A tryptophan on a helix near the C-terminus is the landmark of this site on the target, an eCIS core domain-containing protein from Saccharospirillum. The binder is a 67-residue minibinder with three helices. Nothing is measured in a laboratory: structures and outcomes alike are computed predictions.

Target sequence: MKFGAAFETAVILSATPSWAEEYFEPMDKMHLTSAEREWIHKYAPLAFDWVEEAEANTLTVGRKLSDAEIELAKSLSVKNPERIRVLVTSDFPVPSNKDLYTAFQNHGFVFADSAGMTLGHAVFIKPEHEDDIQLLAHEFAHVAQAEAHGLRSFLVSYLAGLKMYGYMDSPLESEARAKAWRSANGTD

Starting binder sequence: QKLPKDLSDKMYDKLWNAMYGGKRPVKATKEEAKEIYDYLEKVAKVKGTEKDKQVKKALKRLKKIAK

Computed backbone of the complex, before any changes:
Amino acid sequence: MKFGAAFETAVILSATPSWAEEYFEPMDKMHLTSAEREWIHKYAPLAFDWVEEAEANTLTVGRKLSDAEIELAKSLSVKNPERIRVLVTSDFPVPSNKDLYTAFQNHGFVFADSAGMTLGHAVFIKPEHEDDIQLLAHEFAHVAQAEAHGLRSFLVSYLAGLKMYGYMDSPLESEARAKAWRSANGTD
Amino acid sequence: QKLPKDLSDKMYDKLWNAMYGGKRPVKATKEEAKEIYDYLEKVAKVKGTEKDKQVKKALKRLKKIAK
């Protein structure tokens, strides 16, 4: 476009953007096979698109937290509870990409059966669970994880856990379950 | 009233599945199910959550396995 038009074309053809590689740095500390690394690299960009779009859409329609919900989120180490939007709906925003959708289901995450879901600062709760503090605390634990890792790095780590262990045994899910239980029911 | 000792993370996974796993079977031994049942019952008494829908559902599922 400017004086660097020829250089810009060469850069576009020759390089993966450096910011995309930084999101994969958590994988360097994992004991992943080559096949697992390839799987994660395939699905992570699809997950970025899905989650970031769904989060952005929910900012326009979701409700803010009550004062009590803000205190709960803070107890789960959420740094920016004012950014959380909650949508009570039976229709969670699932991946439109069929391969991503199938990849989650093949590793034990069944979208239709989820009582709640967190996509960045967007939190989704089924209507039959609207008053369920345990579930809400679980979703806020995922908000805190995304804040602490950075959203894209969190998604890479989440996919790695899903691939290595399956949904039920994923370290990030086990962490969220334990923290949520302690915050909602445990020692104060 | 005193809260019971925390469960291990693996046992919390089984408790979560009992409460929120829908059709997913709770993969727990009879002994594990009894331990989680006793824990949940004590927590519910201390916190006053005995009538909570998910607590009652989980207790019912765990009791069936512990038998």

That tryptophan, target W181, is initially surrounded by binder Y12, L15 and M19 of helix 1 and Y39, L40 and V43 of helix 2. Binder W16 and Y20 lie against the patch around target L135, while binder D6, D9 and D13 pair with target arginines. Each trial mutates the parent sequence, meaning the best binder so far. Residues numbered above 100 always belong to the target.

## Trial 1: D6->P

With D6->P applied, predicted binding to the target is about the same. In the binder's opening loop, D6 forms a salt bridge with target R182, whereas proline rests against D188. The bridge appears dispensable, perhaps because binder D9 also pairs with R182. The parent sequence keeps D6.

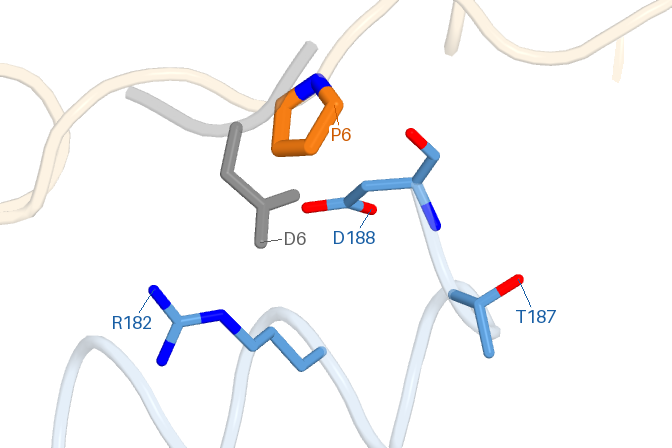
D6->P near target R182, T187 and D188, with the old side chain in gray, the new one in orange and target residues in blue. Dashes in these pictures mark polar contacts in a single prediction; the text counts only contacts that most of the models share.

## Trial 2: K57->I

Owing to K57->I, the modelled complex strengthens. Neither residue makes lasting contact with the target from this helix 3 position, so contacts do not explain the gain. Isoleucine may help the binder's own helices pack together. The mutation enters the parent sequence.

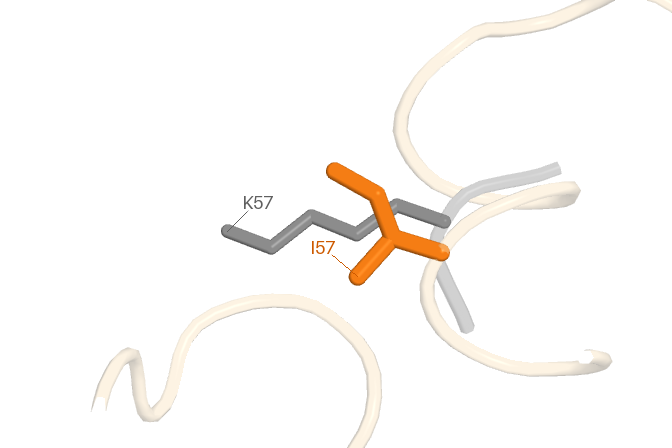
K57->I, with no target residue close enough to draw.

## Trial 3: D13->S

The D13->S change is predicted to hurt binding. On helix 1, D13 touches and hydrogen-bonds to target S174 and forms a salt bridge with R177. Serine hydrogen-bonds to both and lies against R177, but it is uncharged, which suggests that hydrogen bonding alone cannot replace the ion pair. D13 stays.

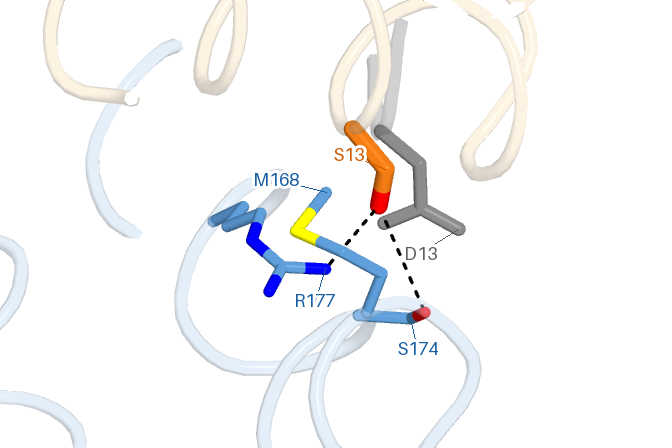
D13->S beside target M168, S174 and R177.

## Trial 4: K42->E

If the binder is given K42->E, it is expected to bind much as before. This helix 2 position has no persistent target partner with either side chain, which probably explains why reversing its charge matters little. The mutation is not carried forward.

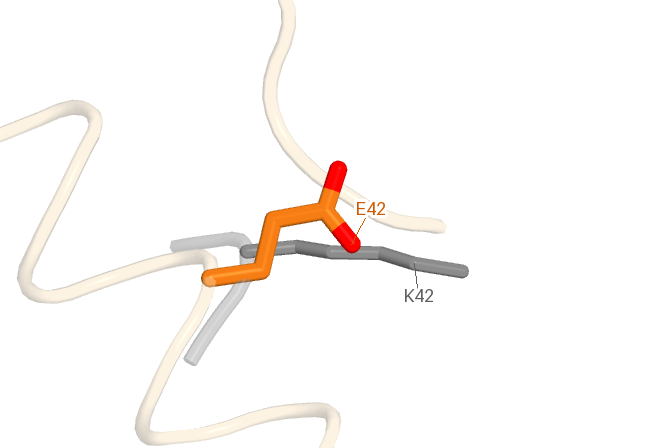
K42->E, with no target residue within drawing range.

## Trial 5: Y12->E

With Y12->E applied, predicted binding is sharply reduced. Y12 on helix 1 sits against target A178 and W181, while the glutamate variant cannot be placed reliably on the target. A likely cause is the cost of stripping water from a carboxylate to set it against a methyl group and an indole ring. The parent sequence is unchanged.

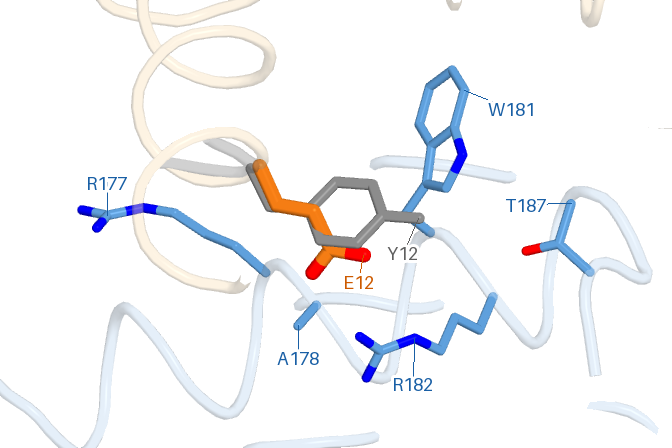
Y12->E laid onto the parent's pose, near target A178, W181 and R182.

## Trial 6: Y20->L

Owing to Y20->L, the computed complex weakens greatly. Y20 on helix 1 lies against target H129, D132 and L135 and hydrogen-bonds to D132. The variant has no dependable binding geometry. Leucine is hydrophobic but lacks the ring, reach and hydroxyl of tyrosine, any of which may matter here. Y20 is retained.

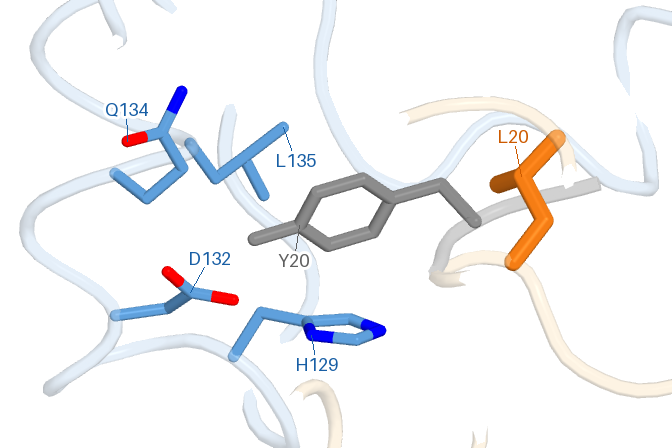
Y20->L laid onto the parent's pose, with target H129, D132, Q134 and L135.

## Trial 7: V43->M

The V43->M change is roughly neutral for predicted binding. Valine on helix 2 touches target W181, and the longer methionine meets N185 instead. Target R182 also gains a hydrogen bond from the binder's L7 backbone and a contact with Y12. These gains and the loss may offset each other, and V43 stays.

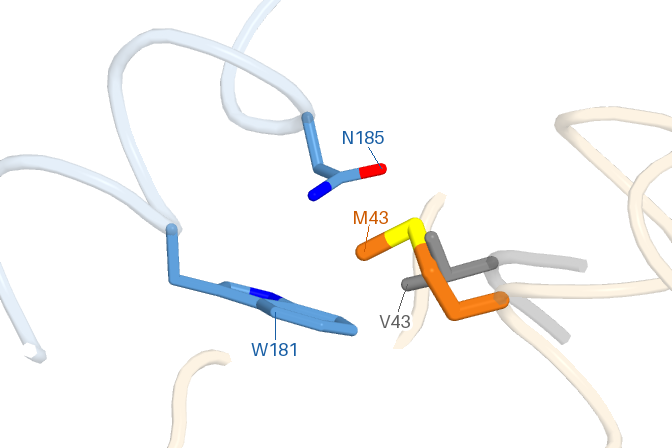
V43->M next to target W181 and N185.

## Trial 8: W16->M

If the binder is given W16->M, it is expected to bind far worse. From helix 1, the broad indole of W16 spans target L135, H138 and R177, linking two target helices. The variant's placement is uncertain, plausibly because a narrow, flexible methionine cannot cover that surface. The parent sequence keeps W16.

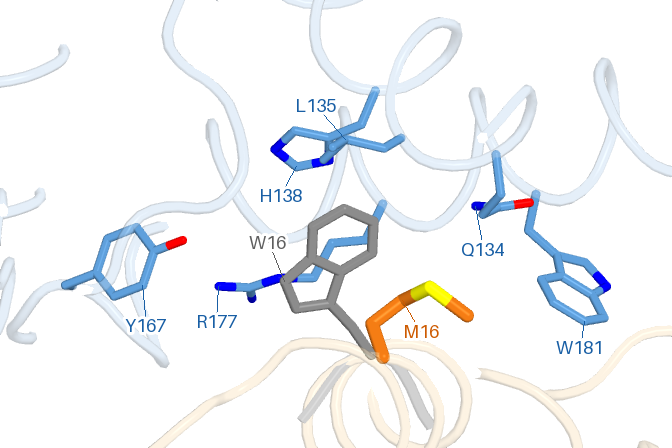
W16->M laid onto the parent's pose, near target L135, H138, R177 and W181.

## Trial 9: Y12->L

With Y12->L applied, predicted binding is enhanced. Leucine contacts target A178 and W181 just as tyrosine does. Nearby, binder D6 now rests against R182 and the L7 backbone hydrogen-bonds to it, while binder K47 loses a hydrogen bond to the N185 backbone.

A compact nonpolar side chain may fit this spot better than a bulky phenol. The L7 bond also appears with V43->M, without net benefit, so it may not account for the gain alone. L12 joins I57 in the parent sequence.

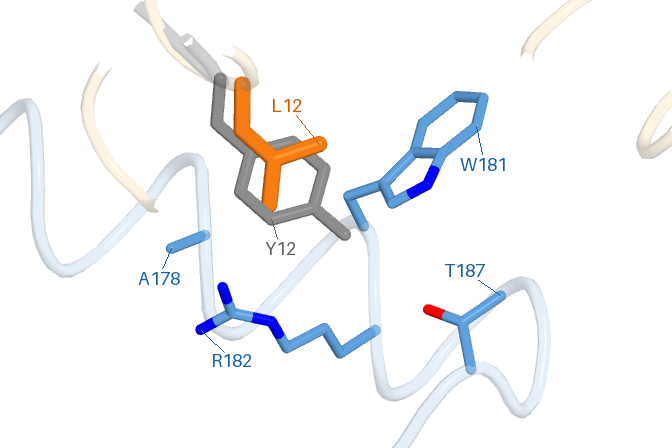
Y12->L among target A178, W181, R182 and T187.

## Trial 10: K64->E

Owing to K64->E, the modelled complex weakens. Neither side chain engages the target consistently from helix 3. Elsewhere, binder R24 gains a salt bridge with D169, but W16 loses contact with L135 and H138, and N17 with M168. Looser packing along helix 1 may explain the decline, though how the mutation causes it is unclear. K64 stays.

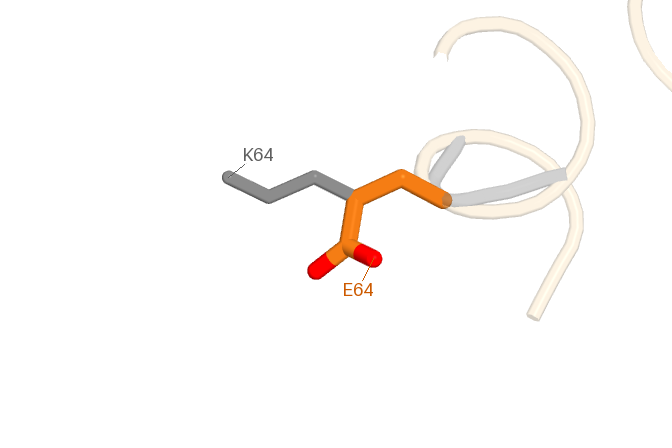
K64->E with the old binder laid onto the new pose and no target residue near enough to draw.

## Trial 11: Q54->H

The Q54->H change hurts predicted binding. Glutamine on helix 3 only grazes target H129 and D132. Histidine forms a hydrogen bond with D132, while binder Y20 loses contact with Q134. The new ring may disturb the seating of Y20, which shares D132 as a partner, so an added hydrogen bond need not be a net gain. The mutation is dropped.

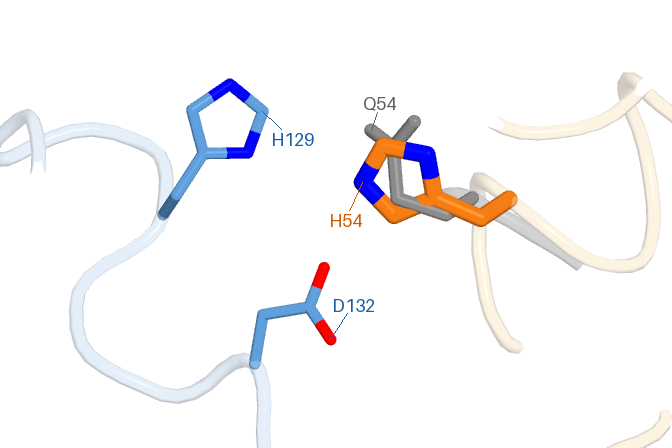
Q54->H beside target H129 and D132.

## Trial 12: Y20->D

If the binder is given Y20->D, it is predicted to bind far more weakly. In this parent, Y20 hydrogen-bonds to target D132 and lies against it, Q134 and L135. The variant yields no trustworthy arrangement. Aspartate could repel D132, but neutral leucine also fares very poorly, so losing tyrosine's ring and hydroxyl is the likelier common cause. Y20 remains.

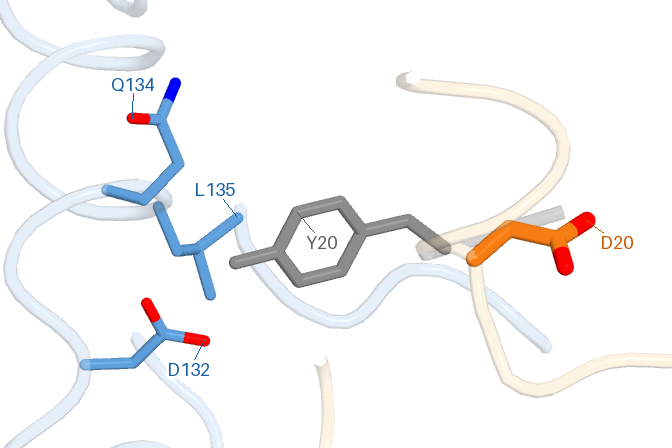
Y20->D laid onto the parent's pose, with target D132, Q134 and L135.

## Trial 13: W16->M

With W16->M applied to the parent sequence that now carries L12, predicted binding is again greatly reduced. Methionine keeps target R177 but touches W181 in place of L135 and H138, and the binder shifts on the target.

Binder D6 trades its packing on R182 for contact with G186 and a hydrogen bond to the T187 backbone, and Y20 reaches M168. Binder L3 leaves T187, and D13 loses its hydrogen bond to S174. The tryptophan thus seems to help position the whole binder, and it is kept.

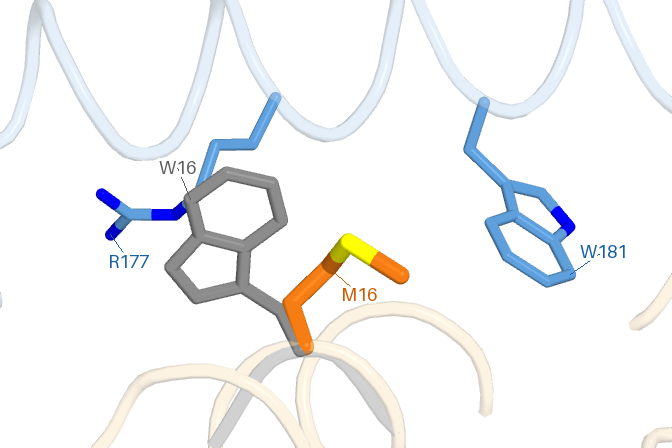
W16->M near target R177 and W181, with the old binder laid onto the new pose.

## Trial 14: I57->K

Owing to I57->K, which restores the starting residue, the computed complex weakens. This helix 3 position still has no stable contact with the target. Binder W16 loses L135 and gains M168, while D9 gains A178. The result agrees with trial 2 and suggests that isoleucine acts indirectly, perhaps through the binder's fold. I57 stays.

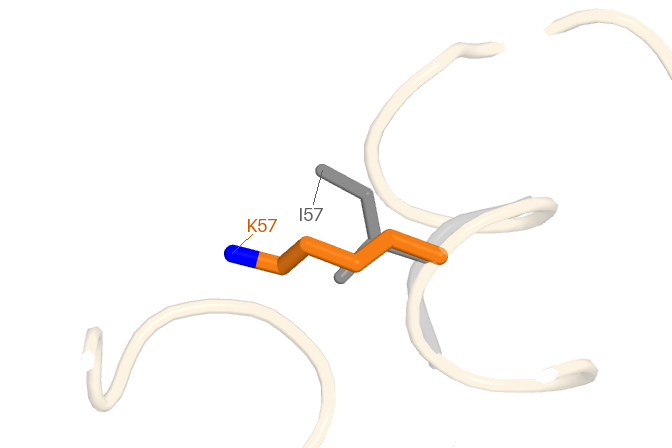
I57->K with the old binder laid onto the new pose and no target residue in drawing range.

## Trial 15: K5->E

The K5->E change is about neutral for modelled binding. Neither residue in the opening loop holds on to the target, consistent with charge mattering little here. Binder Y20 picks up a contact with H129 without evident benefit. The parent sequence keeps K5.

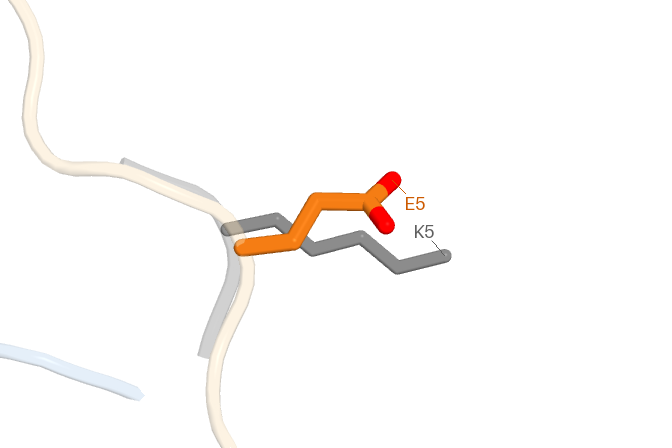
K5->E, with no target residue near enough to show.

## Trial 16: L12->K

If the binder is given L12->K, it is expected to bind far worse. Leucine on helix 1 covers target A178 and W181, whereas the lysine variant finds no convincing position. Since glutamate also does very poorly here, this nonpolar surface appears to reject charge of either sign. L12 is retained.

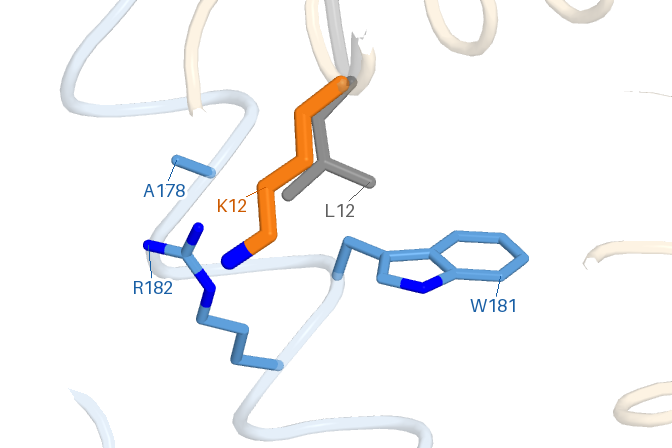
L12->K laid onto the parent's pose, with target A178, W181 and R182.

## Trial 17: L40->V

With L40->V applied, predicted binding is essentially maintained. Leucine on helix 2 presses against target W181, which the shorter valine only brushes. Binder M19 gains contact with Q134, and Y20 with H129. Either these compensate or L40 contributes little to enclosing W181. The mutation is not adopted.

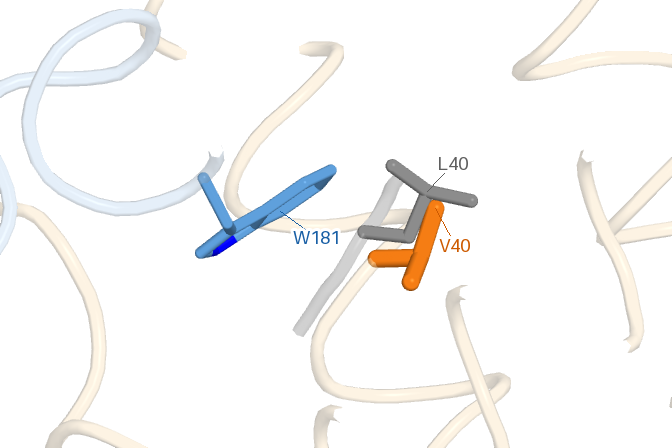
L40->V beside target W181.

## Trial 18: K47->Y

Owing to K47->Y, the modelled complex weakens. Lysine on helix 2 lies against target N185. Tyrosine keeps that contact and adds a hydrogen bond to the N185 backbone, but binder V43 loses touch with W181. The bulky ring may nudge helix 2 away from the tryptophan. K47 stays.

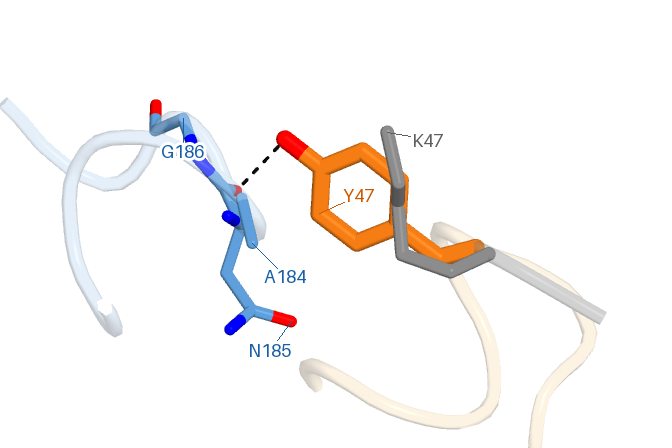
K47->Y near target A184, N185 and G186.

## The resulting design

The best design carries Y12->L and K57->I. It is predicted to bind far better than the starting binder, and its interface is modelled with confidence.

Final binder sequence: QKLPKDLSDKMLDKLWNAMYGGKRPVKATKEEAKEIYDYLEKVAKVKGTEKDKQVKIALKRLKKIAK

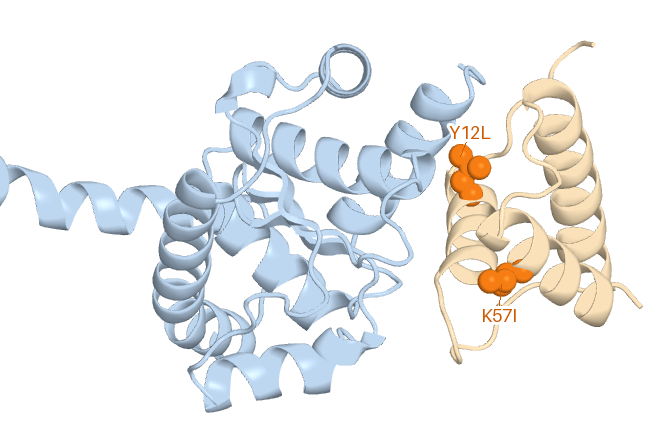
The whole final complex, with the target in pale blue, the binder in pale orange and the side chains from Y12->L and K57->I as orange spheres.

The predictions favor an interface carried by binder helix 1. Position 12 needs an uncharged, hydrophobic side chain against target A178 and W181, with leucine the best of those tried. Position 13 favors an aspartate paired with R177, position 16 a tryptophan spanning L135, H138 and R177, and position 20 a tyrosine that covers L135 and hydrogen-bonds to D132. Away from the interface, isoleucine is preferred to lysine at 57. Binder positions 5, 6, 40, 42 and 43 tolerate the mutations tried.

The predictions disfavor charge at position 12, serine in place of the acid at 13, smaller nonaromatic residues at 16 or 20, and glutamate at 64. They also argue against tyrosine at 47 and histidine at 54, where a new hydrogen bond comes with a loss of existing packing on target W181 or Q134.